A tyrosine on one helix of bacterial 2-amino-4-hydroxy-6-hydroxymethyldihydropteridine pyrophosphokinase marked the site studied here, offering both an aromatic face and a polar hydroxyl. An 81-residue helical minibinder was modelled against this enzyme.

Target sequence: MSICYIGLGSNLGDSIAYLDNAVDSLRASQAITHLSLSHFYRSKPHGPQNQPDYINAVARFETSIDPHALLSLLQKIENNNDRQRNGERWGARTLDLDLLLYGNMIIDSETLIVPHPYMRERSFVLYPLQELAPDLVFPDGETLANSISRLALDDLELIKRG

Starting binder sequence: QSLLERFRSELGSEAMQEKIREVSRRAEDGDEVAGRIYLSYLRVRALVAALPDDEAARRYEGQFEELKRQLKEYFEELERQ

A model of the two together, with the target as the first chain:
Amino acid sequence: MSICYIGLGSNLGDSIAYLDNAVDSLRASQAITHLSLSHFYRSKPHGPQNQPDYINAVARFETSIDPHALLSLLQKIENNNDRQRNGERWGARTLDLDLLLYGNMIIDSETLIVPHPYMRERSFVLYPLQELAPDLVFPDGETLANSISRLALDDLELIKRG
Amino acid sequence: QSLLERFRSELGSEAMQEKIREVSRRAEDGDEVAGRIYLSYLRVRALVAALPDDEAARRYEGQFEELKRQLKEYFEELERQ
């Protein structure tokens, strides 16, 4: 069993409902146990100016399936949520599920990079992650606290759920 | 006791944690002021955890005291209601 962290995000439609549905799908999976979920956060997009704000969260769980099998499971949940892509890198999405960490593994392949390459630059990942694992140490030895201390306090809001 | 030890002791105290749990709960119910305080708490906790010594801690004493003031004012306002 490995402890895993994933990022959840949505900026199109009823984003809170999409995240809630994704969490329900994760909890229903036989491959996933002991799921914990952060608060939901609103953040401003980093791309085309006319995109809606993102709703973000982080989940922690245990799994016995390998990292690529987990990636495939996450992609299936995304696809079942009627995901739309408009060909832009940061275009609006109904649901994004990102593998952030898989135990202490370092993976660098064509299809999967773990730890997620941009997670340490993203307040909307690190702040919810701190709720779940305040003492987290990344595989390279850097602490989560140190990573957060280098981020500017910015356009992040805790939001009502439900 | 050193300044850094004081910051860590106060942040980890049951009194502080009781207030943070209530602020977290109220933020989830839609209280925007509680939400901003909770976010400030998360930032201060990370900053204090990253501090190497008392000299560094002096630079952040103002932020730590501001968090305490925000919590005090928030709960005092609740008692008036």

The binder's third helix lay across that tyrosine, Y127, and its second helix approached the target's H39 loop. All structures were predicted, and each mutant's effect was inferred from the computed interface, with nothing measured. Every mutation was made in the binder, and each mutant was built on, and compared with, the baseline, the best design up to that point.

## Mutant 1: R43D

The binder's R43 packed against the target's Y127 and L153 and hydrogen-bonded to the backbone of L151. With R43D in place, the target was predicted to be engaged far more weakly than by the starting design. No reliable pose emerged. Aspartate is short and negative, so it probably could neither cover the tyrosine nor donate a hydrogen bond to the backbone.

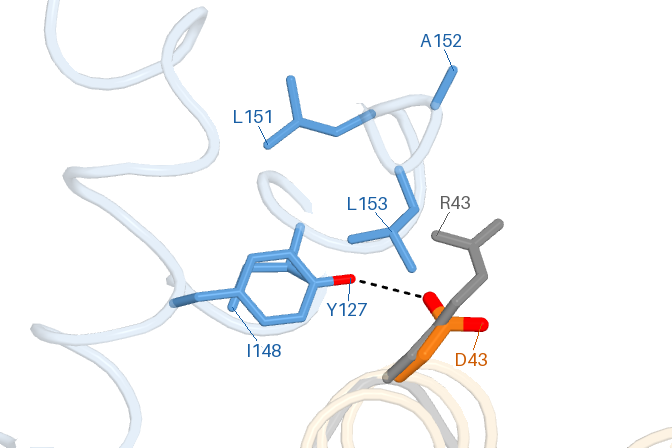
R43D near the target's Y127, L151 and L153, with the old side chain in gray, the new one in orange and target residues in blue. The close-ups each come from a single predicted structure, whose polar contacts are dashed; the discussion ignores those that don't recur across predictions.

## Mutant 2: L42Q

The binder's L42 rested on the target's Y127 and Q130, and its backbone hydrogen-bonded to Q130. L42Q outperformed the baseline in predicted binding and was carried forward. Glutamine kept the Y127 packing and the backbone bond, and added hydrogen bonds to the target's Y41 and the Y127 backbone, which plausibly explained the gain. Nearby, the binder's R45 moved from the target's Q130 to P134, and its L39 reached E157 and L158.

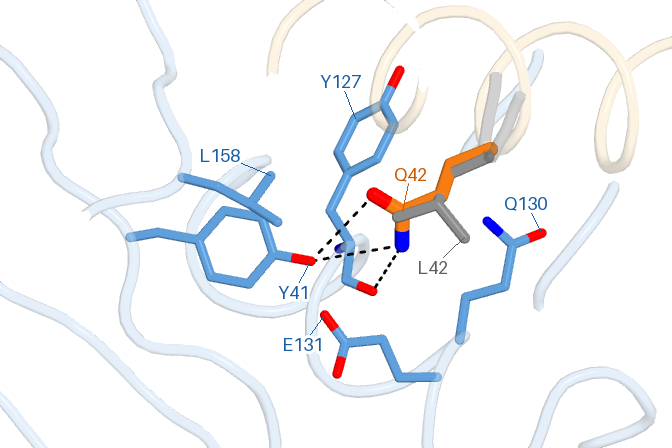
L42Q among the target's Y41, Y127 and Q130.

## Mutant 3: S24A and Y38I

The binder's S24 hydrogen-bonded to the target's H39, while its Y38 packed against H39, E131 and L158. Swapping in S24A and Y38I left a much weaker predicted binder, which could not be placed with confidence. Losing a hydroxyl and an aromatic ring together may have loosened the hold on H39, but their separate costs were unknown.

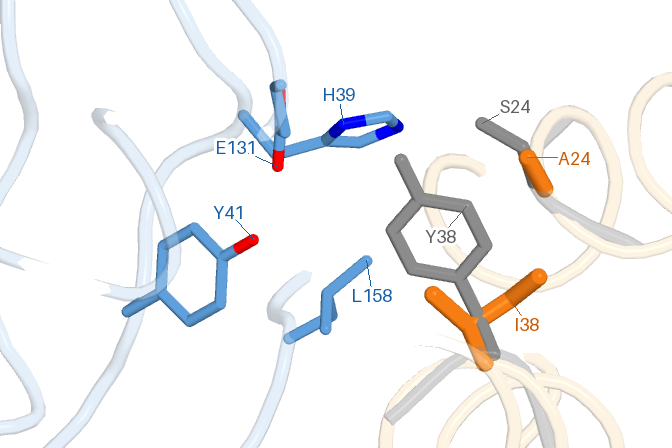
S24A and Y38I laid onto the earlier pose, beside the target's H39, E131 and L158.

## Mutant 4: A27K and R43Y

The binder's A27 only grazed the target's L158, I159 and K160, and R43 now hydrogen-bonded to the backbone of the target's I148 and L151. In this binder, A27K with R43Y sharply reduced predicted binding. The docking was uncertain. Tyrosine could hardly reproduce arginine's spread of donors, and lysine may have been crowded or repelled near K160; either could have sufficed.

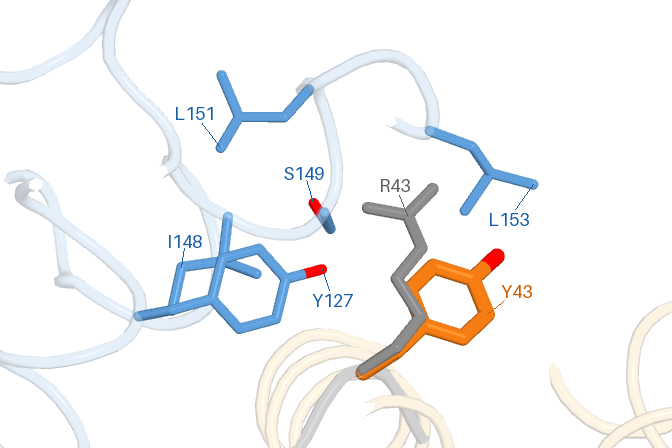
R43Y laid onto the earlier pose, near the target's Y127, I148 and L151.

## Mutant 5: L39W

The binder's L39 sat against the target's strand residues Y41, L156, E157 and L158. L39W made the design bind far worse in the prediction, and no dependable arrangement was found. Tryptophan preserved the hydrophobic character, so the likely difficulty was fitting a large, rigid ring into a space suited to leucine.

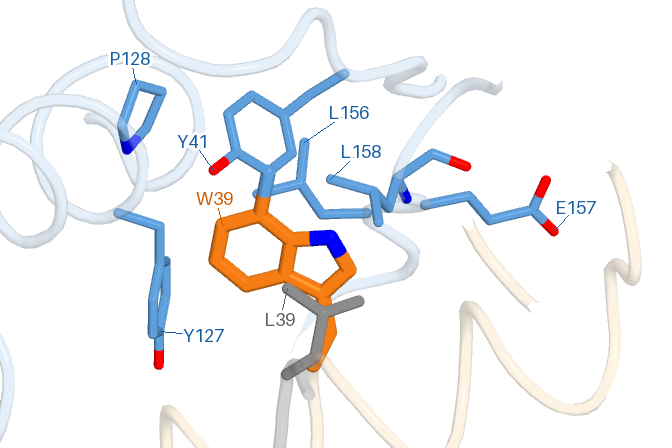
L39W beside the target's Y41, L156, E157 and L158.

## Mutant 6: R43H and A50L

The binder's R43 bonded to the target backbone at I148 and L151, and A50 lay against the target's N146. With R43H and A50L in place, modelled engagement fell far below the baseline, and the pose was unresolved. Histidine lacks arginine's reach, while leucine may have held the helix away from N146, though neither was tested alone.

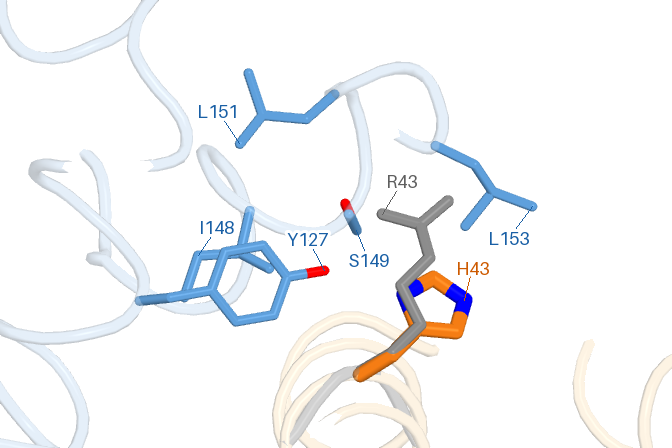
R43H laid onto the earlier pose, near the target's Y127, I148 and L151.

## Mutant 7: A46F

The binder's A46 nestled against A145 and I148 on a target helix. A46F underperformed the baseline by a wide predicted margin, yielding no trustworthy complex. The two helices apparently approached closely enough for a methyl group but left no room for a phenyl ring.

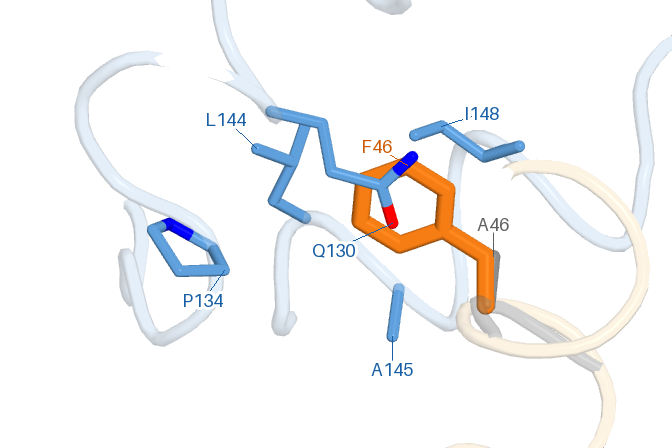
A46F laid onto the earlier pose, beside the target's A145 and I148.

## Mutant 8: S9E and E28Y

The binder's S9, on the first helix, had no lasting target contact, whereas E28 packed on the target's H39 and formed a salt bridge with R161. Swapping in S9E and E28Y gave a stronger predicted binder, and both mutations entered the baseline.

E9 likewise made no steady contact. Y28 packed against H39, R161 and G162, and its backbone hydrogen-bonded to the backbone of the latter two. The broad ring may have settled the target's C-terminal tail better than the salt bridge had, although a contribution from S9E could not be excluded.

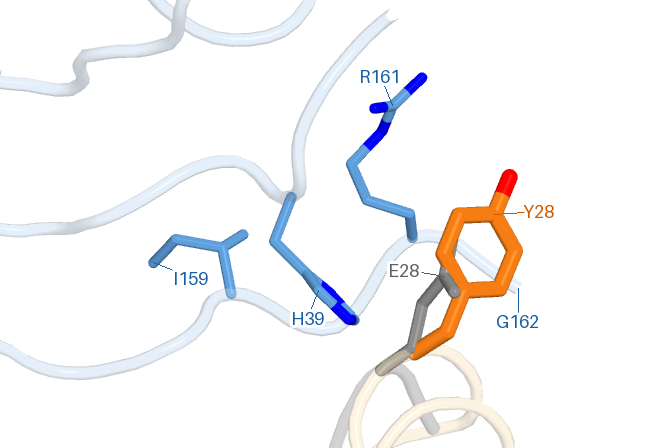
E28Y among the target's H39, R161 and G162.

## Mutant 9: G35I

The binder's G35 made only glancing contact with the target's L158. In this binder, G35I greatly reduced predicted binding, and no credible pose remained. The sparse contact probably reflected a tight approach, where glycine's lack of a side chain left clearance that a branched isoleucine removed.

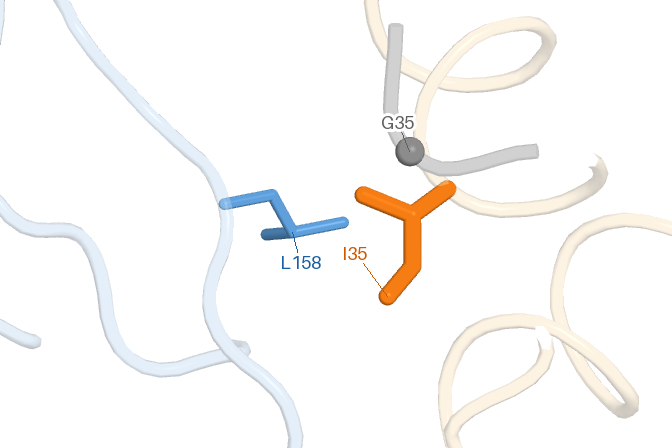
G35I facing the target's L158.

## Mutant 10: Q42E and R43F

The binder's Q42 hydrogen-bonded to the target's Y41 and the Y127 backbone, and both Q42 and R43 packed on Y127. Q42E with R43F made the design a far poorer binder in the model, with no well-defined placement. Glutamate replaced a donor with a negative charge near the target's E131, and phenylalanine removed arginine's charge and flexibility. Either change might have been responsible.

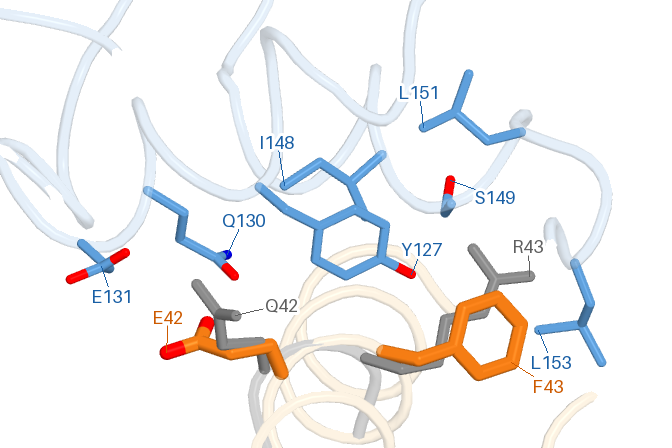
Q42E and R43F around the target's Y127, Q130 and E131.

## Mutant 11: R43H and R45M

The binder's R43 lay on the target's Y127. Its R45 packed on the target's P134, hydrogen-bonded to that residue's backbone and formed a salt bridge with D135. With R43H and R45M in place, the target was predicted to be held much less well.

H43 packed on Y127 and L153 and hydrogen-bonded to Y127, but M45 merely brushed Q130, and the binder's Y28 lost contact with the target's G162. Losing the charged link to D135 was a plausible cause, though histidine's new contacts did not establish that it was harmless.

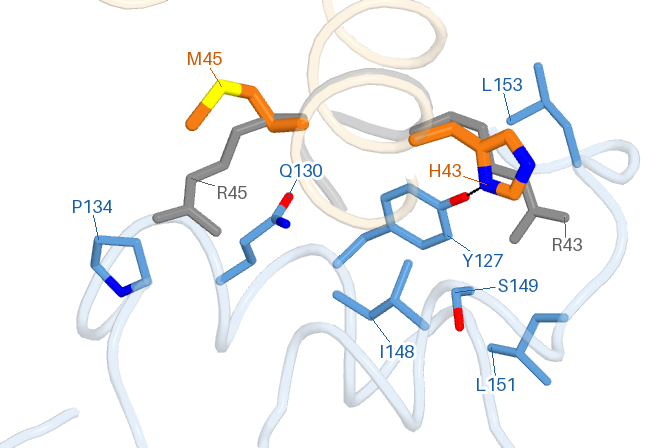
R43H and R45M near the target's Y127, Q130, P134 and L153.

## Mutant 12: Q42H and R43Y

In the baseline, the binder's Q42 and R43 both touched the target's Y127, with Q42 also bonding to Y41. The pair Q42H and R43Y fell far short of it in computed binding and gave no convincing pose. Two adjacent rings may have been too rigid to fit around Y127. Every replacement of R43 had now accompanied a large predicted loss, although only aspartate had been tried alone.

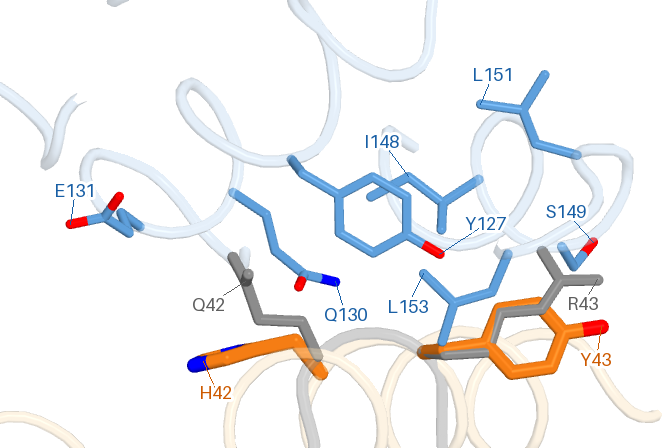
Q42H and R43Y around the target's Y127, Q130 and I148.

## Mutant 13: Y28V and R45I

The binder's Y28 spanned the target's H39, R161 and G162, while R45 held P134 and D135. Swapping in Y28V and R45I left the binder much weaker by prediction. V28 packed on K160 and R161 without the backbone bonds, and I45 scarcely reached Q130. The binder's S24 and Y38 also lost contacts with H39. The shorter side chains seemed to release both edges of the interface, in proportions that could not be separated.

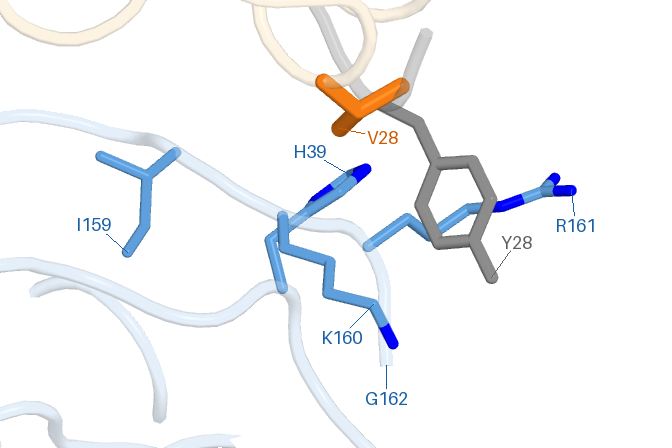
Y28V near the target's H39, K160 and R161.

## Mutant 14: Q42L and L47H

The binder's Q42 bonded to the target's Y41 and the Y127 backbone, and L47 packed on the target's S149. In this binder, Q42L with L47H boosted predicted binding, and the pair was retained.

The restored leucine exchanged glutamine's side-chain hydrogen bonds for packing on Y127 and Q130, and H47 still rested on S149. The binder's S24 lost a backbone hydrogen bond to H39. These contacts did not readily explain the gain. Since glutamine had earlier been preferred at position 42, either H47 outweighed its loss or the preference depended on the surrounding sequence.

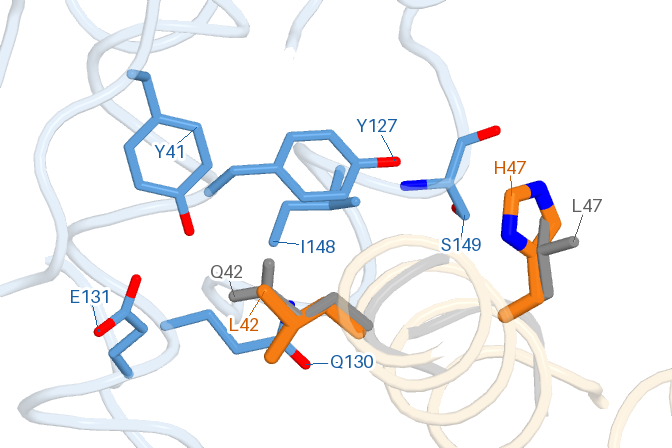
Q42L and L47H near the target's Y41, Y127, Q130 and S149.

## Mutant 15: A15G and H47L

The binder's A15, in the second helix, had no consistent target contact, and H47 lay on the target's S149. A15G with H47L made the design bind worse in the prediction. G15 stayed clear of the target and L47 still touched S149. The result was consistent with polar histidine suiting the serine better, but glycine could also have destabilised the binder's helix.

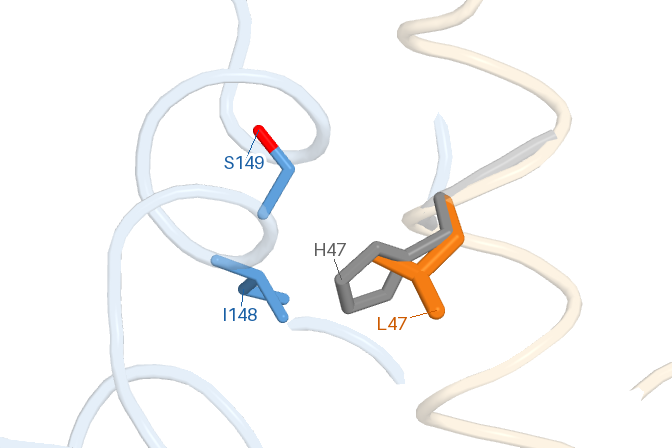
H47L beside the target's I148 and S149.

## Mutant 16: Y28T

The binder's Y28 packed on the target's H39, R161 and G162 and made backbone hydrogen bonds with R161 and G162. With Y28T in place, predicted engagement was far weaker. Threonine kept the H39 packing and the R161 backbone bond but lost G162 and the packing on R161. The binder's R45 also shifted toward Q130, giving up its P134 packing and D135 salt bridge. This single mutation isolated the value of tyrosine over threonine, probably its broader cover of the tail.

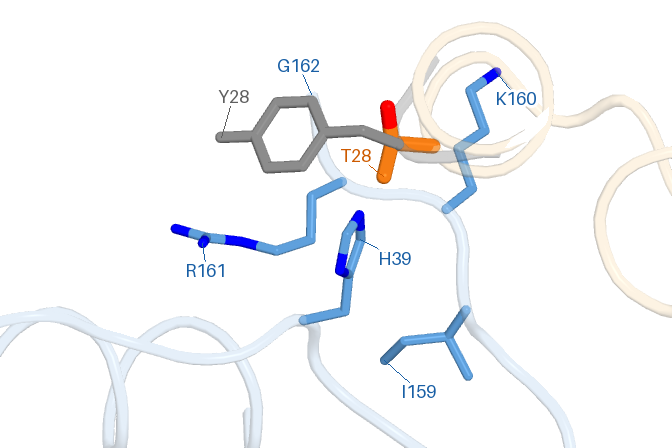
Y28T near the target's H39, R161 and G162.

## What the predictions favored

The best design was mutant 14, which differed from the start by S9E, E28Y and L47H. Its interface was modelled with confidence, and its predicted binding was far better than that of the starting design.

Final binder sequence: QSLLERFREELGSEAMQEKIREVSRRAYDGDEVAGRIYLSYLRVRAHVAALPDDEAARRYEGQFEELKRQLKEYFEELERQ

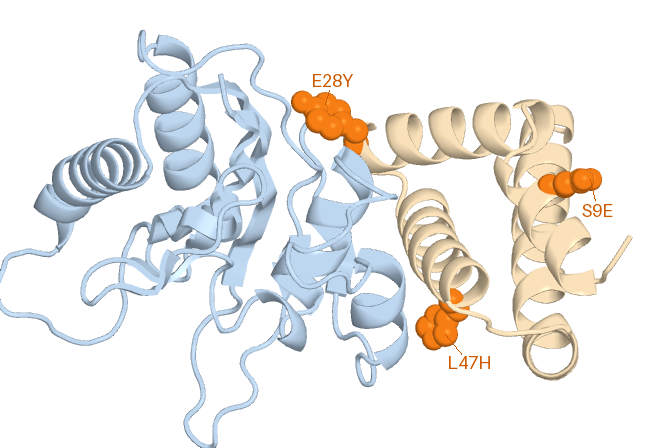
The final complex, with the target in pale blue, the binder in pale orange and side chains changed from the start as orange spheres.

At the centre, the predictions favored a long, positive arginine at binder position 43 against the target's Y127, with leucine or glutamine at 42 and leucine at 39 against the strands. Around the target's H39, they favored tyrosine at binder position 28, extending over R161 and G162, supported by serine at 24 and tyrosine at 38. Less directly, they favored arginine at 45 for the target's P134 and D135, histidine at 47 for S149, and alanine at 50 for N146.

Close approaches called for small binder residues, with glycine at 35 and alanine at 46. The changes to avoid, according to the predictions, were added bulk at 35, 39 or 46, a short side chain at 28, and replacement of R43, most clearly by an acid.